Changes to a minibinder against a Weiservirinae minor tail protein

The starting design is a 90-residue helical minibinder: NEEEEEESYNAALRRIYEDAKRALKIVDEYGGGNEEWIEALEEAGAPHPFFSFFRNIVRNSGASDEAEIASEMRDELRQIIFIAEKMLAQ

Its target is a minor tail protein from Weiservirinae, or possibly one domain of it: MNVTEADTFGVRYEGVIDPTAPLDDDANWRPYWIAPALSLDEAKVWRDVYAQANEGVPYARNFVVVYAPPVDWQVWVDADPDDEPTS

Backbone model:
């Protein structure tokens, strides 16, 4: 798999779903994302800093760098009153 | 090369350090009892896309009033600043 500078980078971590439920139950955790990072290096910094800052914190775990193809945003065009179908 | 990668990494490290210091200043200015500082941080986009992560962590910690929430936010921000500062000194 080829990663390029055009990819979107970020950090995925697991967070607690219900803080009153058992924290040692893997079903009580879900993924969260911190994105977009400006670069792969920024995502690495985020992972390193956040993992260390939260070491031993029971509400966040498993910080990893992630990437995806760049988002191909499309412009939403509202209907022109002249172009709207009449029936 | 290794020097270019280290410079890019350190530039990003300096940015998170400065962003965290700016966020801590906002929390300190509003802190202690007014949910307006939370909205101010979110609306400013400040300092970083990871702010939702902080809010999520604080919420899950069981903090329930503004003073507890602000205290958890300050503690997390101080830890980030401390770690970033140590990494920059290396």
């Amino acid at each position: 798999m080829n990663v390029t500078e055009a990819d979107t980078f970020g950090v995925r971590y697991e967070g607690v779903i219900d803080p009153t439920a058992p924290l040692d139950d893997d079903a009580n955790w879900r993924p969260y994302w911190i994105a977009p990072a400006l670069s792969l290096d920024e995502a690495k910094v985020w992972r390193d800093v956040y993992a260390q800052a939260n070491e031993g914190v029971p509400y966040a775990r498993n910080f990893v760098v992630v990437y995806a193809p760049p988002v191909d945003w499309q412009v939403w065009v509202d209907a022109d009153p002249d172009d709207e179908p009449t029936s | 090369n290794e020097e270019e990668e280290e410079e890019s990494y350190n530039a990003a490290l300096r940015r998170i350090y400065e962003d965290a210091k700016r966020a801590l200043k906002i929390v300190d200015e509003y802190g202690g009892g007014n949910e307006e500082w939370i909205e101010a941080l979110e609306e400013a986009g400040a300092p970083h896309p990871f702010f939702s992560f902080f809010r999520n962590i604080v919420r899950n910690s069981g903090a329930s009033d503004e003073a507890e929430i602000a205290s958890e936010m300050r503690d997390e921000l101080r830890q980030i600043i401390f770690i970033a500062e140590k990494m920059l000194a290396q």

Binder helix 1 lies along the target helix around D41, E42 and V45, and binder helix 4 meets it further along, from V49 to N54. Binder helix 3 covers target W46 and Y50 and reaches the strands carrying Y13, Y32 and I34. All structures and binding outcomes here are computed predictions, not measurements.

Trial 1. L13A+F53M has lower predicted affinity than the starting design. Binder A13 still touches target V45, but M53 loses the phenylalanine's reach to target A60 and F63, which may loosen the packing. The start remains the working design.

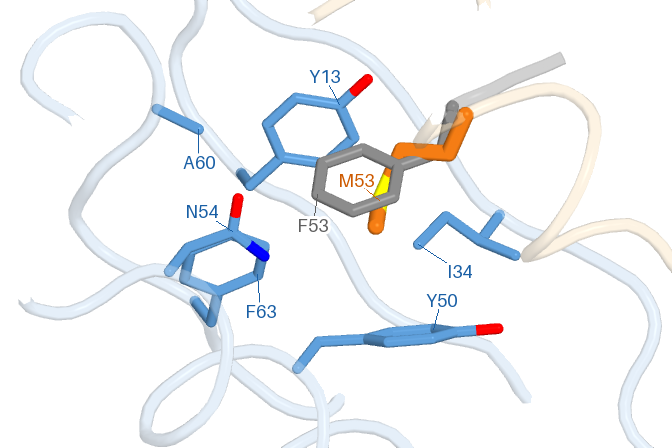
F53M near target Y13, I34, Y50 and F63, with the old side chain gray, the new one orange and target residues blue. These views use one predicted model apiece and draw its polar contacts as dashes; some don't hold up in repeat predictions, and the text doesn't count them.

Trial 2. With P49Q+I80M, binding is expected to be better. Binder Q49 keeps proline's contact with target W46 and adds I34, while M80 retains target V49 and Y50. Glutamine's reach or methionine's flexibility could explain the gain. Both changes enter the working design.

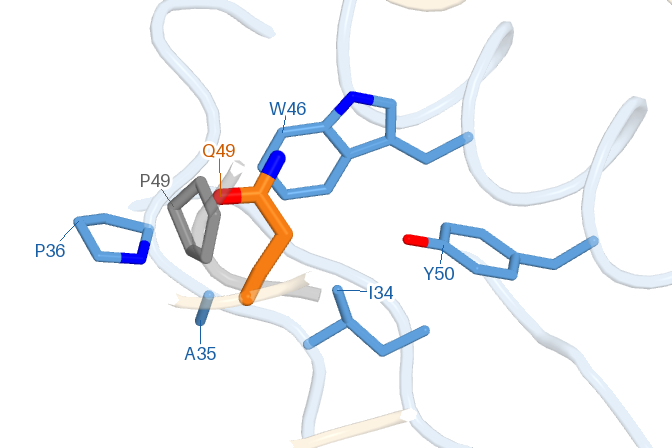
P49Q beside target I34, P36 and W46.

Trial 3. F50L+N56Q, computed against the working design, is strongly negative for binding. Binder F50 only grazes target Y50 beforehand, and N56 rests on target Y32. The variant cannot be placed reliably, so contacts offer no explanation.

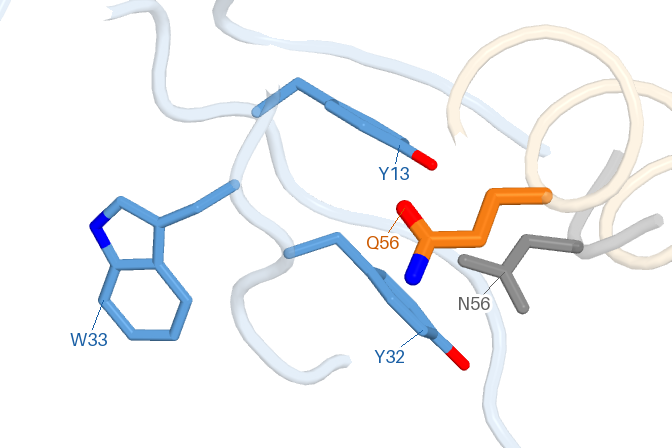
N56Q, laid onto the earlier pose, near target Y13, Y32 and W33.

Trial 4. With Q49L+E76T in place, the binder is predicted to bind worse. Binder position 49 leaves target I34 and W46, and position 76 loses its hydrogen bond to target N54. Neither replacement finds a lasting partner, a plausible cause.

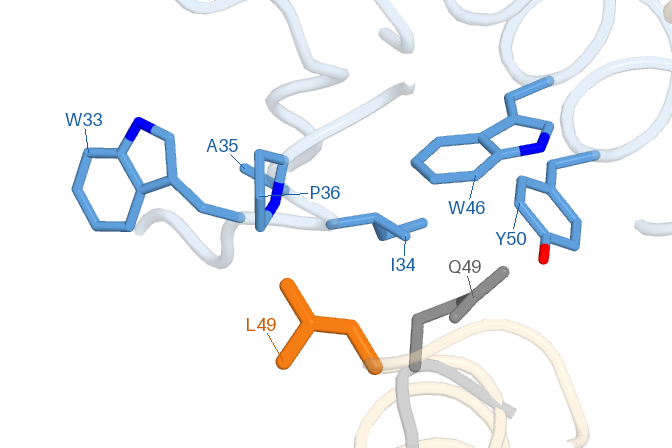
Q49L near target I34, P36 and W46.

Trial 5. Q49F+M87F is modelled to bind much less strongly than the working design. Binder F49 retains target I34 and W46, and F87 touches target D48 as well as V49. The rings may fit awkwardly, but these contacts do not explain so large a drop.

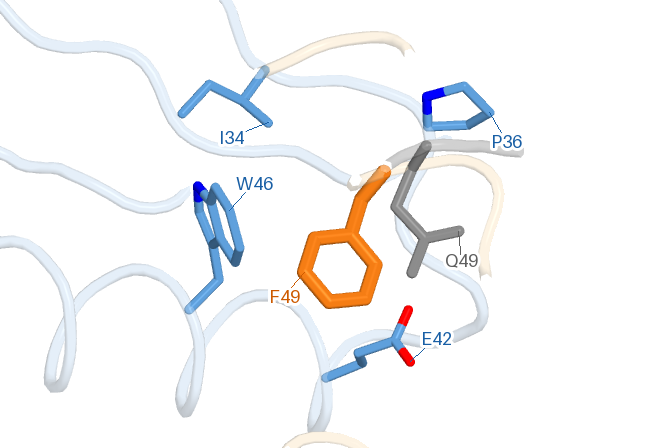
Q49F near target I34, E42 and W46, with the old binder laid onto the new pose.

Trial 6. Swapped into the working design, L13E+F53A severely impairs predicted binding, leaving no dependable pose. A charge replaces the leucine against target V45, and alanine removes the ring lying among target Y13, I34, Y50 and F63. Either could disrupt nonpolar packing.

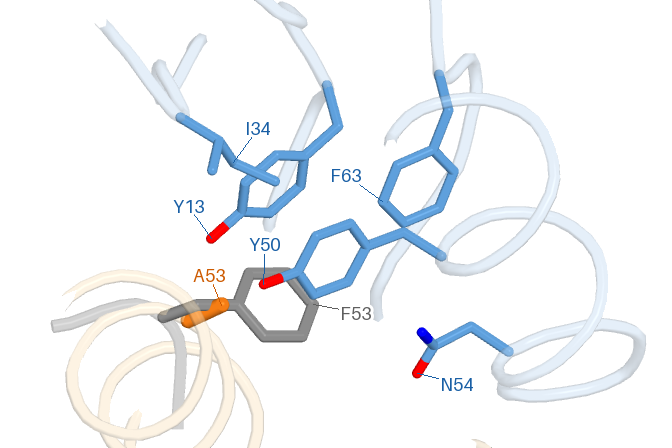
F53A, laid onto the earlier pose, near target Y13, I34, Y50 and F63.

Trial 7. F53V+I83A has higher predicted affinity than the working design. Binder V53 trades the ring's broad contacts for target W46 and Y50, while A83 retains target Q52 and A53. Binder Q49 gains a hydrogen bond to target E42, and F50 meets target W46, suggesting that smaller side chains let the helices settle differently. Both changes are kept.

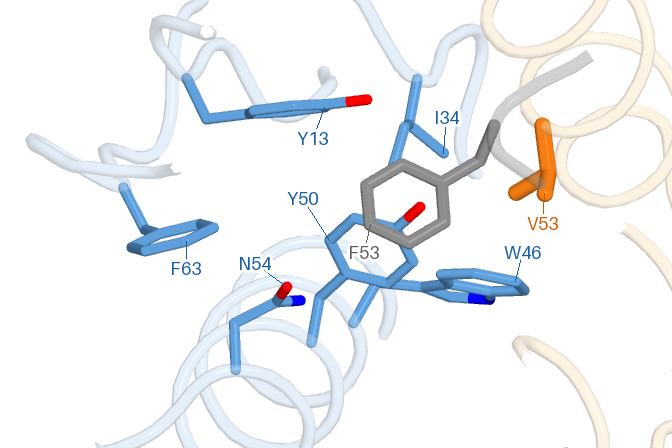
F53V among target Y13, I34, W46 and Y50.

Trial 8. If F50H+N56T is made, binding is expected to be poorer. Binder H50 adds a hydrogen bond to target Y50. Binder T56 still bonds to target Y13 but loses Y32 and the W33 backbone, which may outweigh that addition.

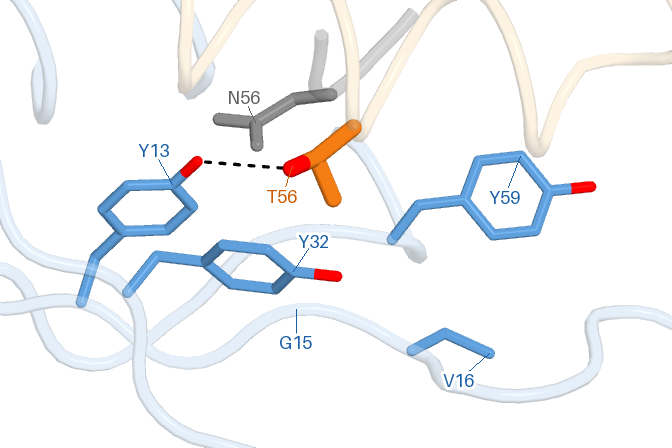
N56T near target Y13 and Y32, with the old binder laid onto the new pose.

Trial 9. For A12M+N60L, the computed outcome is strongly negative. Binder M12 spreads from target V45 onto D41 and E42, and S8 loses target D41, perhaps through crowding. Binder L60 touches target Y32 but cannot make asparagine's hydrogen bond to it.

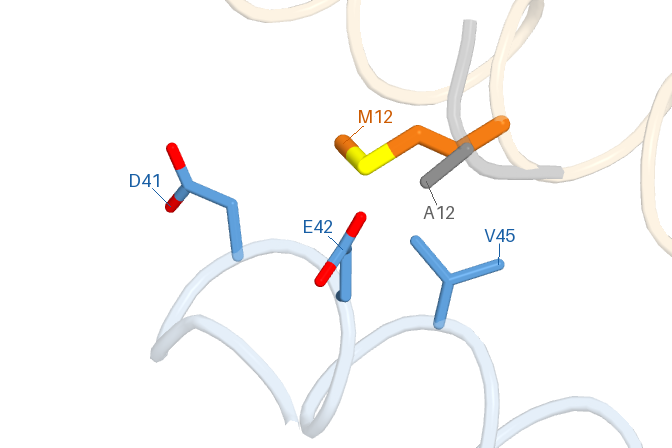
A12M beside target D41, E42 and V45.

Trial 10. With E76F+M87T in place, predicted binding is far worse. Binder F76 adds packing on target W46 but forfeits a hydrogen bond to Y50. Binder T87 exchanges packing on target D48 and V49 for a hydrogen bond to Q52. Binder V53 also loses target W46, possibly displaced by the new ring.

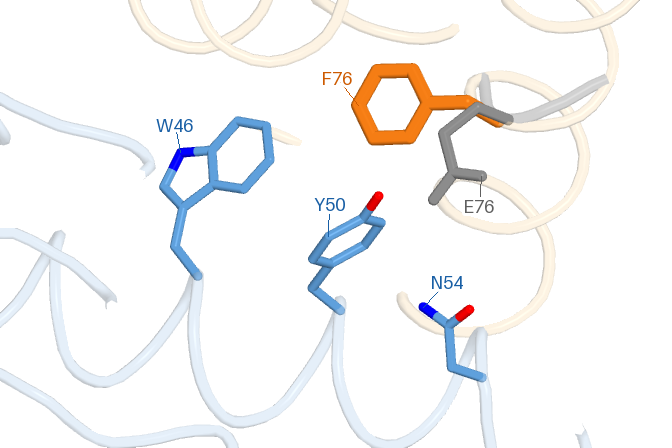
E76F near target W46, Y50 and N54.

Trial 11. L13D+F50Y is modelled to bind much more weakly than the working design, and no reliable complex emerges. Binder L13 and F50 ordinarily lie on target V45 and W46, respectively. Burying a carboxylate or an added hydroxyl there could be costly.

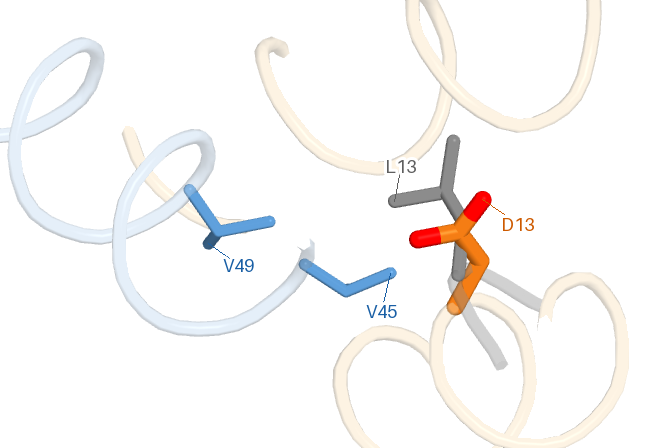
L13D near target V45 and V49.

Trial 12. Introducing Y9F+M80S sharply impairs computed binding. Binder F9 stays against target K44 and V45 but lacks the hydroxyl that bonds to D48. Binder S80 hardly reaches the target, whereas methionine covers its W46, V49 and Y50. Both losses plausibly matter.

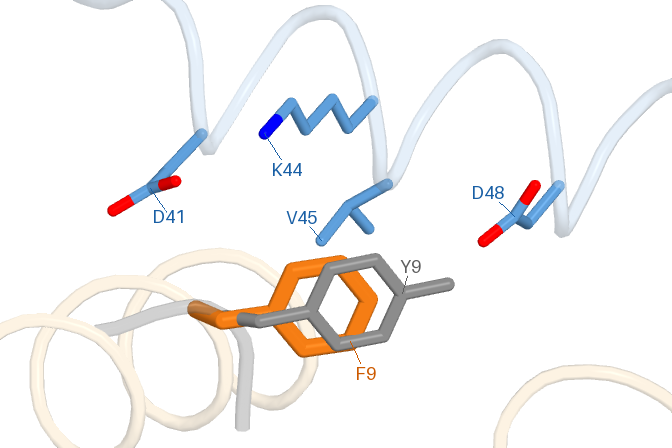
Y9F beside target K44, V45 and D48.

Trial 13. R59D+N60M has higher predicted affinity than the working design. Binder R59 only brushes target R30 and Y32, whereas D59 forms a salt bridge with the first and a hydrogen bond with the second. Binder M60 gives up a hydrogen bond to target Y32 but lies against it and G15. Charge pairing and added packing may both help, and the pair is carried forward.

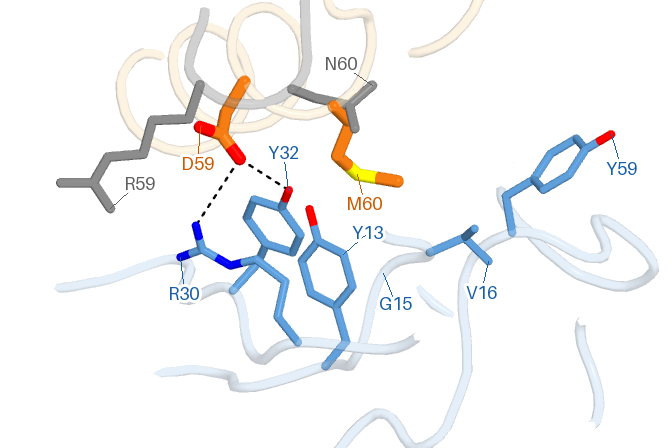
R59D+N60M near target G15, R30 and Y32.

Trial 14. With A12F+V53I, binding is expected to be poorer. Binder F12 extends beyond target V45 to L38, D41 and E42, while I53 loses target W46. The added bulk may hinder close seating.

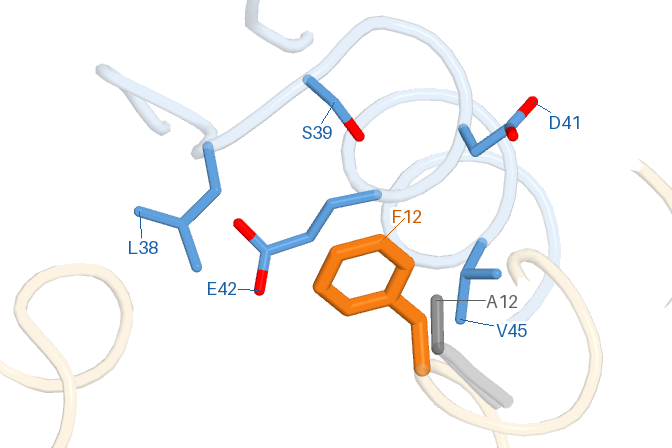
A12F near target L38, D41, E42 and V45.

Trial 15. N56M+M60W, computed against the working design, is negative for binding. Binder M56 touches target Y13 and Y32 but loses the hydrogen bonds to Y13 and the W33 backbone. Binder W60 leaves target G15 and Y32 for Y59. The hold on the strands probably suffers.

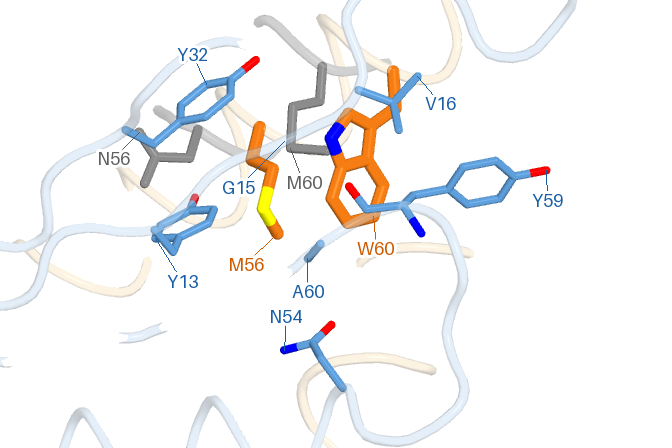
N56M+M60W among target Y13, G15, Y32 and Y59.

Trial 16. With I16V+H48M in place, predicted binding is about the same. Binder V16 preserves contact with target V45 and W46, as M48 does with target P36. The working design is unchanged.

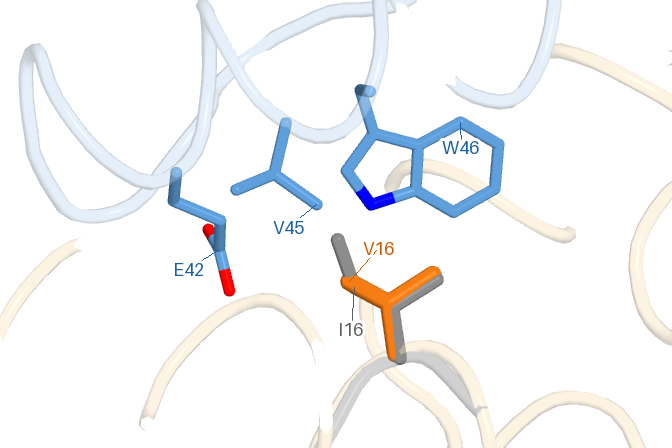
I16V beside target E42, V45 and W46.

Trial 17. N56Y+M87Y is modelled to bind far less strongly than the working design, with no trustworthy placement. Tyrosine may be too bulky where binder N56 bonds to target Y13 and W33, or where binder M87 rests on target D48 and V49.

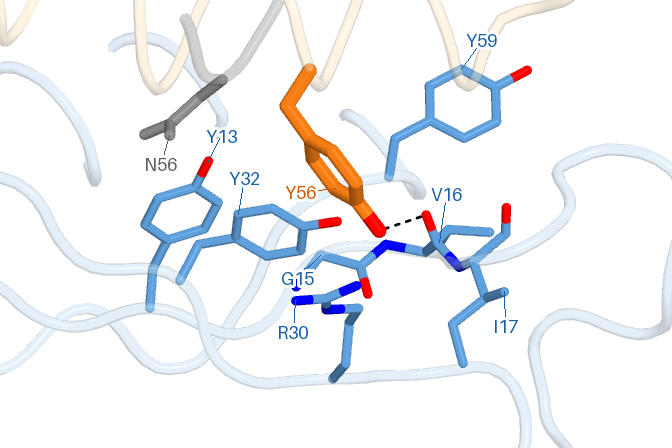
N56Y near target Y13, G15 and Y32.

Trial 18. Swapping in Q49L+E76K greatly impairs predicted binding. Binder L49 keeps target W46 but loses I34 and the hydrogen bond to E42. Binder K76 drops the bonds to target Y50 and N54 and merely skims V57. The lost polar contacts or the reversed charge may be responsible.

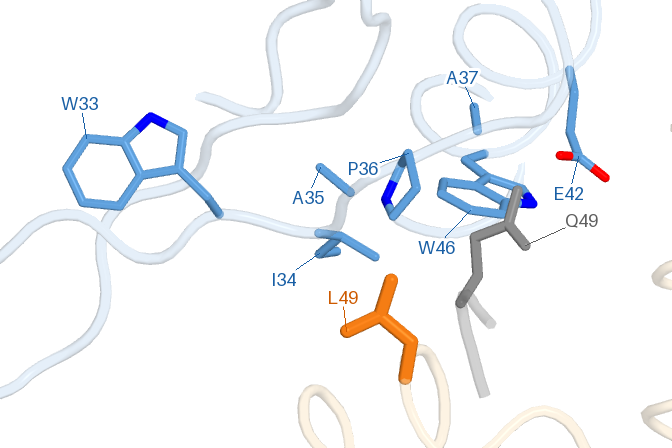
Q49L near target I34, E42 and W46.

Trial 19. A12E+E76I has about the same predicted affinity as the working design. Binder E12 adds contact with target D41 and E42, close to the latter's like charge. Binder I76 lies on target Y50 and A53 without glutamate's hydrogen bonds, and D59 loses its salt bridge to target R30. New packing may offset these costs. Neither change is kept.

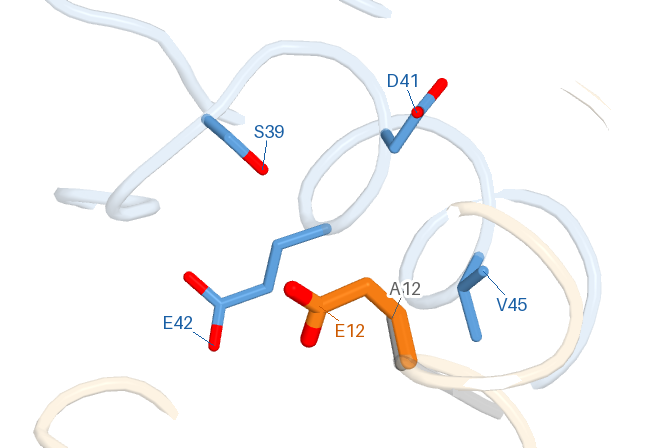
A12E beside target D41, E42 and V45.

The best design carries P49Q+F53V+R59D+N60M+I80M+I83A and is predicted to bind far better than the start, with a confidently modelled interface: NEEEEEESYNAALRRIYEDAKRALKIVDEYGGGNEEWIEALEEAGAPHQFFSVFRNIVDMSGASDEAEIASEMRDELRQMIFAAEKMLAQ

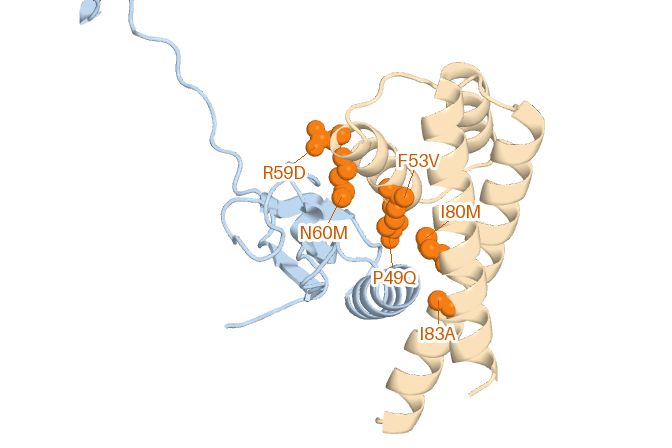
The final complex, with the target pale blue, the binder pale orange and side chains differing from the start as orange spheres.

The predictions favor a close nonpolar fit over target V45, W46, V49 and Y50, supplied by binder L13, I16, F50, a compact V53 and a flexible M80. Small A83 and longer M87 continue that fit along the target helix. Around it they favor well-placed polar groups: binder Y9 for target D48, Q49 for target E42, N56 for target Y13 and the W33 backbone, and D59 for target R30 and Y32, with binder M60 packing alongside. Because the changes come in pairs, each single-position preference is an inference.

On the binder, the predictions argue against acids at 13, serine at 80, leucine or phenylalanine at 49, large nonpolar groups at 12, rings at 87, and replacing Y9, F50 or N56. Binder positions 16 and 48 allow some latitude. Binder E76 bonds to target Y50 and N54, yet isoleucine is tolerated there alongside A12E, whereas the pairs containing threonine, phenylalanine or lysine at 76 are best avoided.